User: The target is the IrrE N-terminal-like domain-containing protein from Clostridium.

Target sequence: MDNINIIVAKLINKYCTNDPFEIANEFGINTIMCPLGNIKGHYLIIANEKVFFINSDLSQIDKTIVCAAILGHTILYSDLTTFCLNLDFNKQIRQFIIELLDNIIL

Starting antibody Fv, numbered sequentially along each chain: VH: QVQLVQSGAEVKKPGASVKVSCKASGYTLTYGSVHWVRQAPGQGLEWMGRIQLSSGKTKYAPRLQDRVTMTRDTSTSTVYMELSSLRSEDTAVYYCARTYGLEGFYWGQGTTVTVSS VL: DVVMTQSPLSLPVTLGQPASISCKSSQSQQRRDNIVDLNWFQQRPGQSPRRLIYWNSNRASGVPDRFSGSGSGTDFTLKISRVEAEDVGVYYCMQEFNAKRTFGQGTRLEIK

Backbone model:
Amino acid sequence: MDNINIIVAKLINKYCTNDPFEIANEFGINTIMCPLGNIKGHYLIIANEKVFFINSDLSQIDKTIVCAAILGHTILYSDLTTFCLNLDFNKQIRQFIIELLDNIIL
Amino acid sequence: QVQLVQSGAEVKKPGASVKVSCKASGYTLTYGSVHWVRQAPGQGLEWMGRIQLSSGKTKYAPRLQDRVTMTRDTSTSTVYMELSSLRSEDTAVYYCARTYGLEGFYWGQGTTVTVSS
Amino acid sequence: DVVMTQSPLSLPVTLGQPASISCKSSQSQQRRDNIVDLNWFQQRPGQSPRRLIYWNSNRASGVPDRFSGSGSGTDFTLKISRVEAEDVGVYYCMQEFNAKRTFGQGTRLEIK
Repeated sequence: MDNINIIVAKLINKYCTNDPFEIANEFGINTIMCPLGNIKGHYLIIANEKVFFINSDLSQIDKTIVCAAILGHTILYSDLTTFCLNLDFNKQIRQFIIELLDNIIL
Repeated sequence: QVQLVQSGAEVKKPGASVKVSCKASGYTLTYGSVHWVRQAPGQGLEWMGRIQLSSGKTKYAPRLQDRVTMTRDTSTSTVYMELSSLRSEDTAVYYCARTYGLEGFYWGQGTTVTVSS
Repeated sequence: DVVMTQSPLSLPVTLGQPASISCKSSQSQQRRDNIVDLNWFQQRPGQSPRRLIYWNSNRASGVPDRFSGSGSGTDFTLKISRVEAEDVGVYYCMQEFNAKRTFGQGTRLEIK
């Protein structure tokens, strides 16, 4: 697997955007905004489609960060059954978010 | 089995336009991008442009941008490429190719367009 | 404008022997982290192209392991470790840069 900065550069170059919502569209991943209480977001497979649920109560910046985290989980980890309901921002996911969103501090 | 099905062969005169269609067989084209690539007889492949399926946004090769238009019809899951002001050098096989995600890539069967006087 | 130059343009090979095809880019990818999305396609006679290699060295799904890609900077290579009769066709490299794609002129592989 390539270095995360290389993977992110490939995505930005391929799709001409760093917007994780636009990239998710190219992956066939729908985003649904709804209230999730204290959960930031989660991801399900419905009818063989990836669906992101993002907490509608988050700021726009936080929604973007959550979308980037979900996208990072999808790209870096092929196991669809291990998706974390609170989105595990481990070291690799944090690096993915930072590289994609132009070094935004988490 | 995933296949892209293109419209049939066309014969056109110089100055006319041609519109080639590309439709998925057995599924709908709702995400990813569709690219158009042409191949003149005995020549290599030339990228013409692409359209993003979810947004309808396009990007065209600079040499063709004044003459090419790509559109999609979401209700029929069909993508179109129209090339105007045809010249004899536009005689080629025209392919659509779908991309999605990081790895997805499929080609259509090709559509022969012949431009002759 | 980027030009992709392939060599050789014609490659006769004996069955079972290795083959090697070169692709050179006219410009170094010095922009965005020197990333090159270098692809290799195979077009068998009378068929649509088929992707063999993407991102320089990754084999596409269903591509035999006798195909391999390598290279960096401006110089890239497709290798076939043992040529089979079904490998006859034209091979193209393609570079993705800034959402645009440029193909090489093609290499015709034939069995001697």

All structures and binding effects here are computed predictions, not measurements.

If heavy Leu102Tyr and light Phe97Leu are made together, does binding suffer?

Reply: Yes, predicted binding suffers. In the starting design, heavy Leu102 in CDR-H3 rests against target Leu11 and Phe27, while light Phe97 in CDR-L3 grazes target Asn13. A larger, more polar tyrosine may fit that hydrophobic patch poorly, but the variant has no reliable pose, and neither mutation can be blamed alone.

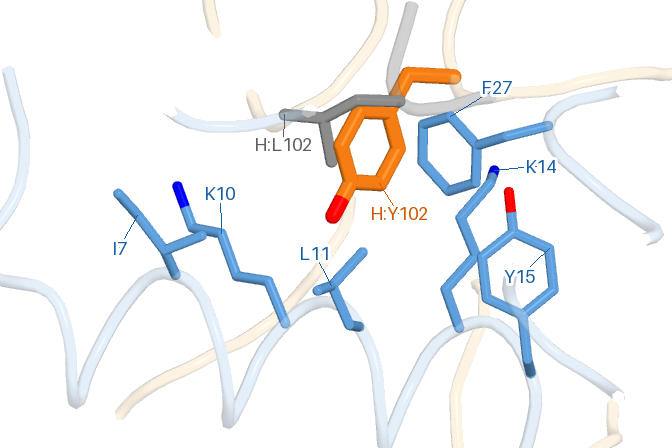
Heavy Leu102Tyr, with the old side chain gray, the new one orange and target residues blue, including Leu11, Tyr15 and Phe27. Throughout, dashed lines are the polar contacts of just the one model drawn; the description keeps to bonds found in a majority of the models.

User: True or false: light Arg32Leu makes the antibody a weaker binder.

Reply: True, it is predicted to be weaker. Light Arg32 in CDR-L1 only brushes target Ala9 and Ile12, and the leucine variant cannot be placed with confidence. Such faint contacts do not explain the loss.

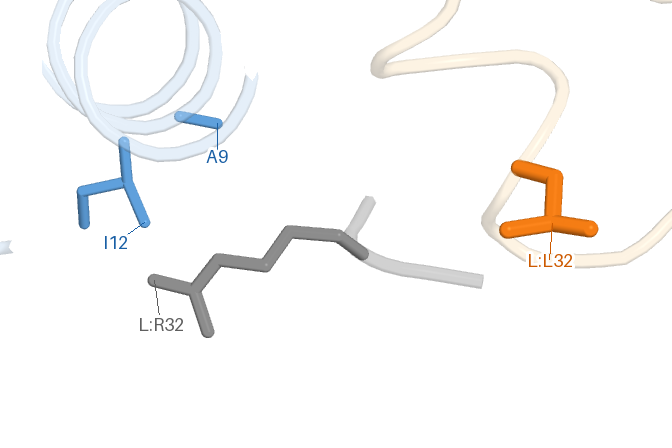
Light Arg32Leu laid onto the earlier design's pose, with target Ala9 and Ile12.

User: What's the likely effect of light Asn98Arg?

Reply: A loss in predicted binding. Light Asn98 in CDR-L3 lies just within reach of target Asn13 and Cys16. A long, charged arginine may be hard to accommodate there, though its placement is uncertain.

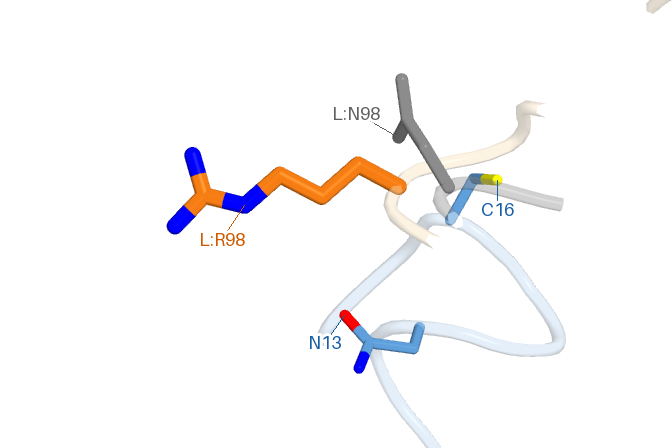
Light Asn98Arg with target Asn13 and Cys16.

User: True or false: light Ala99Lys strengthens binding.

Reply: False; modelled binding gets weaker. Light Ala99 in CDR-L3 sits against target Cys16. No dependable pose emerges with lysine, but a spot that suits a methyl group plausibly has trouble with a long, charged side chain.

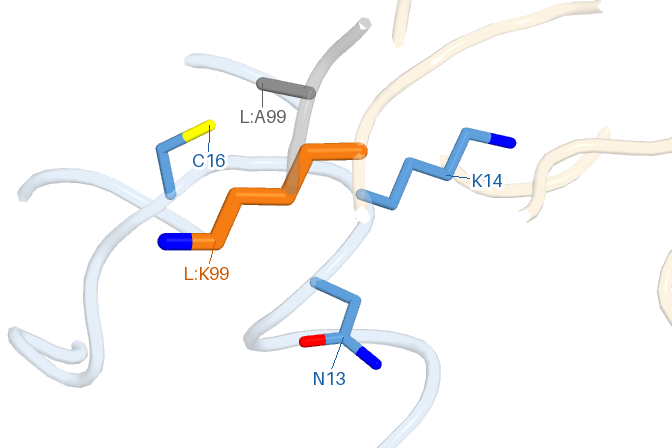
Light Ala99Lys with target Asn13, Lys14 and Cys16.

User: Is heavy Tyr31Pro with light Asn98Phe harmful or helpful to the complex?

Reply: Harmful, by a large predicted margin. Heavy Tyr31 in CDR-H1 lies against target Phe27 and Gly28, and light Asn98 skims target Asn13 and Cys16. Proline removes the aromatic ring and restricts the backbone, while phenylalanine adds bulk at the light position. Either could be responsible, and the variant's pose is too uncertain to say more.

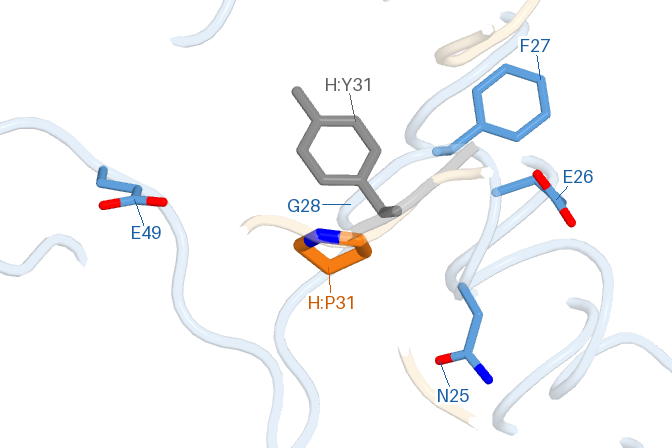
Heavy Tyr31Pro with target residues including Glu26, Phe27 and Gly28.

User: If light Glu96Tyr is made, does binding suffer?

Reply: Yes, it is expected to suffer badly. Light Glu96 in CDR-L3 has only marginal contact with target Asn13 and Lys14. Trading a negative charge near that lysine for a bulky ring may be the problem, although the new contacts cannot be established.

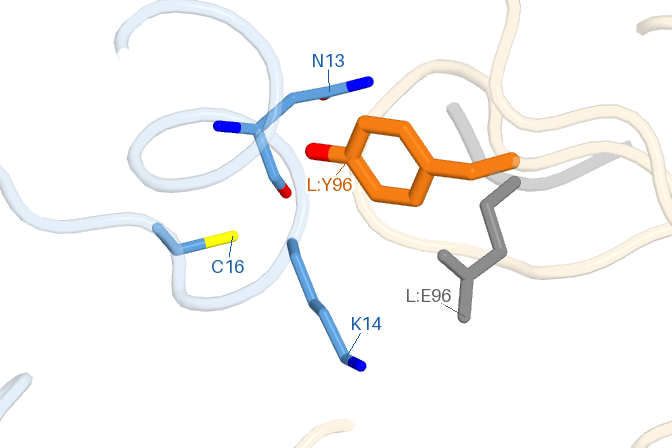
Light Glu96Tyr laid onto the earlier design's pose, with target Asn13, Lys14 and Cys16.

User: True or false: heavy Gly101Leu with light Glu96Asp makes a weaker binder.

Reply: False, it is predicted to be far stronger, and this variant replaces the start as the running best. Heavy Gly101 in CDR-H3 hydrogen-bonds through its backbone to target Tyr15 and the backbone of Glu26. Leucine instead bonds backbone to backbone with target Phe27 and settles against the hydrophobic Phe27 and Ile29. Light Asp96 turns glutamate's glancing contact with target Lys14 into close packing and a salt bridge.

The pose also shifts. Heavy Gly32 and Gln52 gain hydrogen bonds to target Asn25 and Glu22, respectively, and heavy Arg50 gains a salt bridge with target Glu26. Heavy Ser54, heavy Lys57 and light Ile35 lose their respective contacts with target Asn25, Glu22 and Ile6. Both mutations look useful, but their shares cannot be separated.

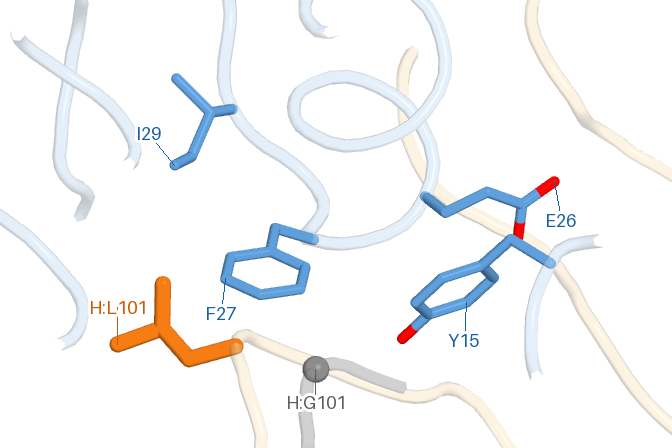
Heavy Gly101Leu with target Tyr15, Glu26, Phe27 and Ile29.

User: What's the likely effect of heavy Thr99Asn?

Reply: No real change in predicted binding, so threonine stays. Heavy Thr99 in CDR-H3 grazes target Glu26, and asparagine just reaches Phe27 as well. Elsewhere, heavy Tyr100, light Asp37 and light Asn98 gain packing against target Gly28, Lys14 and Cys16, respectively, while heavy Arg50 loses its salt bridge. These changes may cancel out.

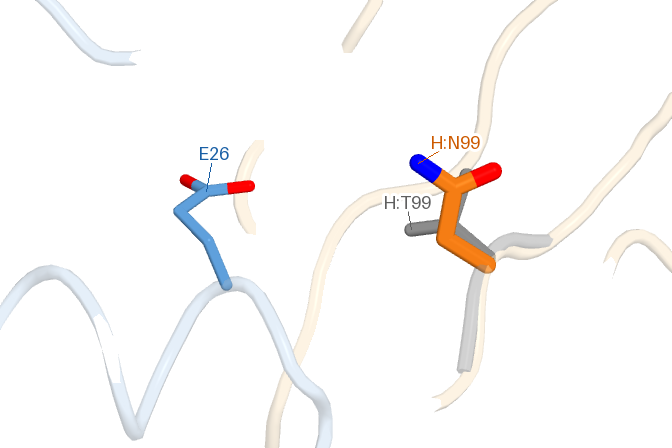
Heavy Thr99Asn with target Glu26.

User: True or false: light Asp37Tyr strengthens binding.

Reply: False; computed binding gets much weaker. In the running best, light Asp37 in CDR-L1 forms a salt bridge with target Lys14. The variant yields no trustworthy pose, but tyrosine cannot supply that charge, which suggests the pairing matters, the space is tight, or both.

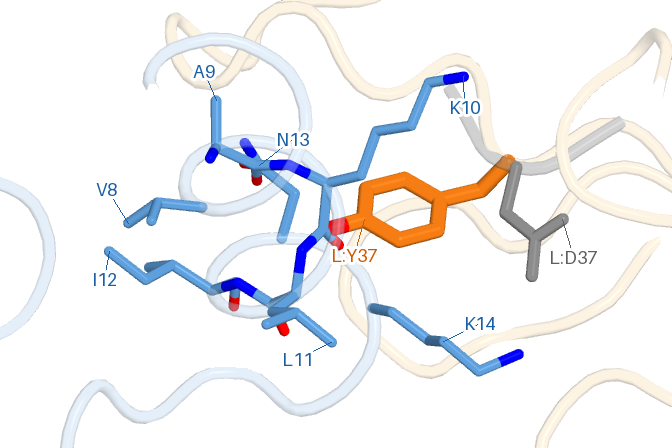
Light Asp37Tyr laid onto the earlier design's pose, with target Val8 through Lys14.

User: Is heavy Tyr31Phe with heavy Leu101Gly harmful or helpful?

Reply: Harmful, according to the prediction. Heavy Tyr31 now lies along target Gly28, Ile29 and Asn30 and hydrogen-bonds to Asn30. Phenylalanine contacts target Asn25, Gly28 and Asn30 but lacks that bond. Glycine at heavy 101 returns to backbone bonds with target Tyr15 and Glu26, giving up leucine's hold on Phe27 and Ile29.

Heavy Tyr100 gains contact with target Gly28, but heavy Arg50 and Arg98 lose salt bridges to target Glu26 and Glu49, and heavy Leu102 leaves target Ile75. Reduced hydrophobic packing and the missing hydroxyl could both contribute.

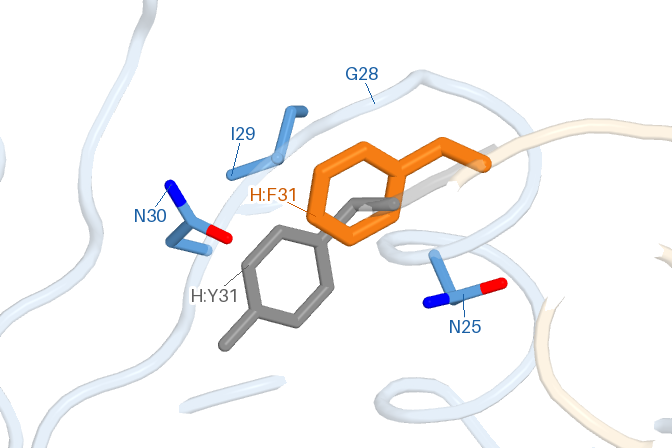
Heavy Tyr31Phe with target Asn25, Gly28, Ile29 and Asn30.

User: If heavy Leu102Trp is made, does binding suffer?

Reply: Yes, modelled binding suffers. Heavy Leu102 nestles against target Phe27 and Ile75, whereas tryptophan meets Leu11 and Phe27. Light Trp55 in CDR-L2 loses its own contact with target Leu11, although light Asn98 gains one with target Cys16. The larger ring may compete with light Trp55 for the same surface.

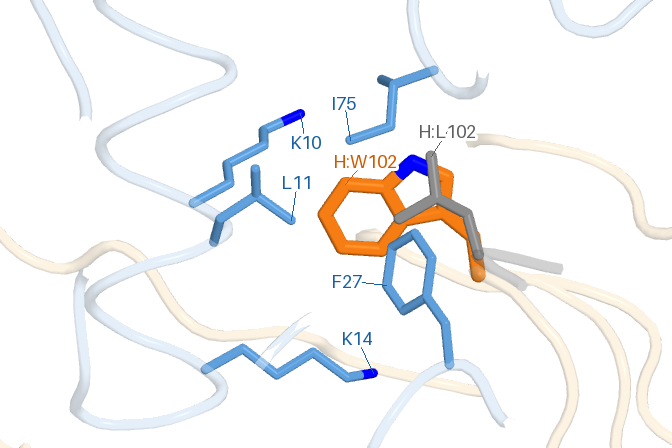
Heavy Leu102Trp with target residues including Leu11, Phe27 and Ile75.

User: True or false: heavy Thr99Val with heavy Leu101Ile makes a weaker binder.

Reply: True, it is predicted to be far weaker. Heavy Thr99 hardly engages target Glu26, while heavy Leu101 supplies a backbone bond to target Phe27 and packing on Phe27 and Ile29. Isoleucine branches closer to the backbone and might disturb that fit. However, the pose is unresolved, and valine's loss of the threonine hydroxyl could also matter.

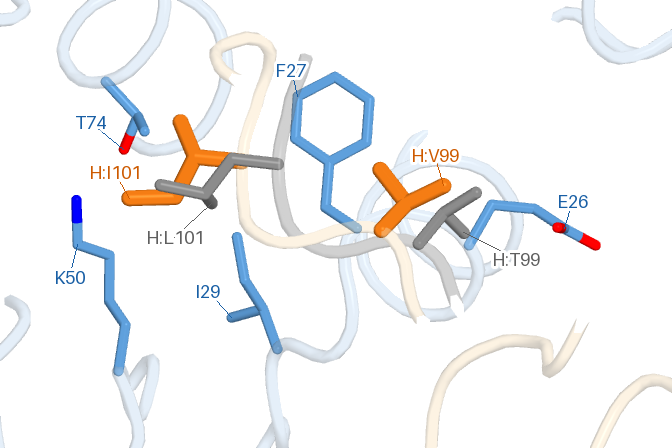
Heavy Leu101Ile and Thr99Val with target residues including Glu26, Phe27 and Ile29.

User: What's the likely effect of light Phe97Asn?

Reply: Binding is expected to hold steady, and the running best keeps phenylalanine. Light Phe97 leans on target Asn13, while asparagine hydrogen-bonds to it, and light Ile35 loses contact with target Ala9. A polar contact seems to serve about as well as a ring here.

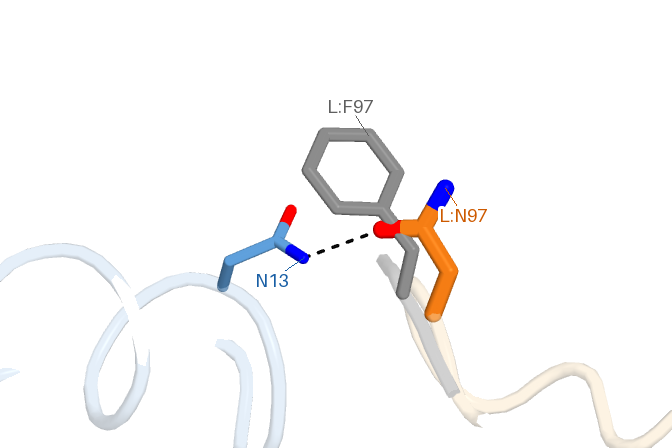
Light Phe97Asn with target Asn13.

User: True or false: heavy Thr99Glu strengthens binding.

Reply: True, predicted binding improves, and this variant becomes the running best. Where threonine only skims target Glu26, glutamate forms a salt bridge with target Lys14. Neutral asparagine brings no gain at this position, so charge and reach probably make the difference. Light Arg32 also gains packing against target Ala9 and hydrogen bonds with Asn5 and Asn13.

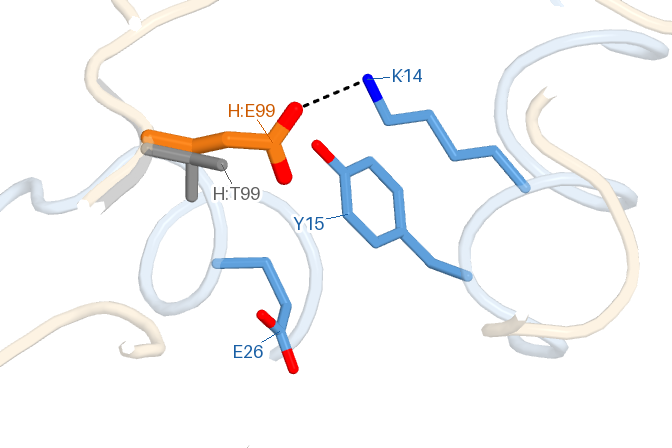
Heavy Thr99Glu with target Lys14, Tyr15 and Glu26.

User: Is light Arg101Trp harmful or helpful to the complex?

Reply: Helpful in the prediction, so it joins the running best. Light Arg101 in CDR-L3 puts a positive charge near the positive target Lys14. Tryptophan makes no consistent target contact, so the benefit probably comes from relieving repulsion. Light Trp55 and Asn98 gain backbone hydrogen bonds to target Lys10 and Lys14, respectively. Meanwhile, heavy Arg98 loses its salt bridge with target Glu49, and light Arg32 lets go of target Asn5 and Ala9.

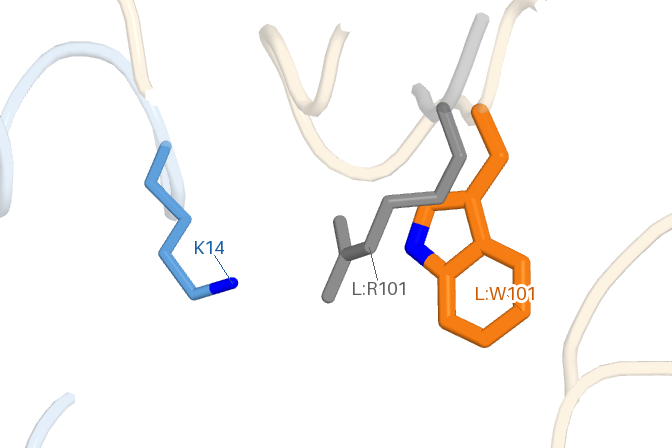
Light Arg101Trp with target Lys14.

User: Which variant ranks best overall?

Reply: The one carrying heavy Thr99Glu and Gly101Leu with light Glu96Asp and Arg101Trp. It is predicted to bind far better than the start, and its interface is modelled with confidence.

Its sequence: VH: QVQLVQSGAEVKKPGASVKVSCKASGYTLTYGSVHWVRQAPGQGLEWMGRIQLSSGKTKYAPRLQDRVTMTRDTSTSTVYMELSSLRSEDTAVYYCAREYLLEGFYWGQGTTVTVSS VL: DVVMTQSPLSLPVTLGQPASISCKSSQSQQRRDNIVDLNWFQQRPGQSPRRLIYWNSNRASGVPDRFSGSGSGTDFTLKISRVEAEDVGVYYCMQDFNAKWTFGQGTRLEIK

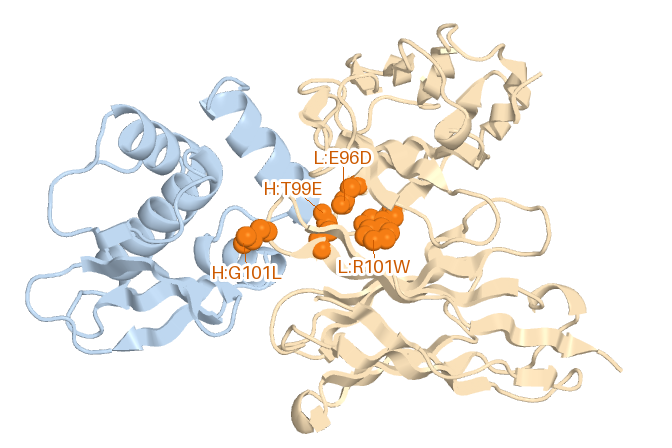
The whole final complex, with the target pale blue, the binder pale orange and side chains that differ from the start as orange spheres.

User: What does this target want from a binder?

Reply: The predictions favor acidic side chains around the target's helical Lys14, supplied by light Asp37, light Asp96 and heavy Glu99, with no competing positive charge at light 101. They also favor leucines at heavy 101 and 102 to cover target Phe27, Ile29 and Ile75, and tyrosine at heavy 31 to lie along target Gly28 to Asn30 and add a hydrogen bond. The support for heavy Tyr31, heavy Leu101 and light Asp96 comes from paired mutations, so it is less direct. Light 97 accepts either phenylalanine or asparagine.

The predictions argue against tyrosine in place of the acids at light 37 and 96, large rings at heavy 102, leucine at light 32, and long, positive side chains at light 98 and 99.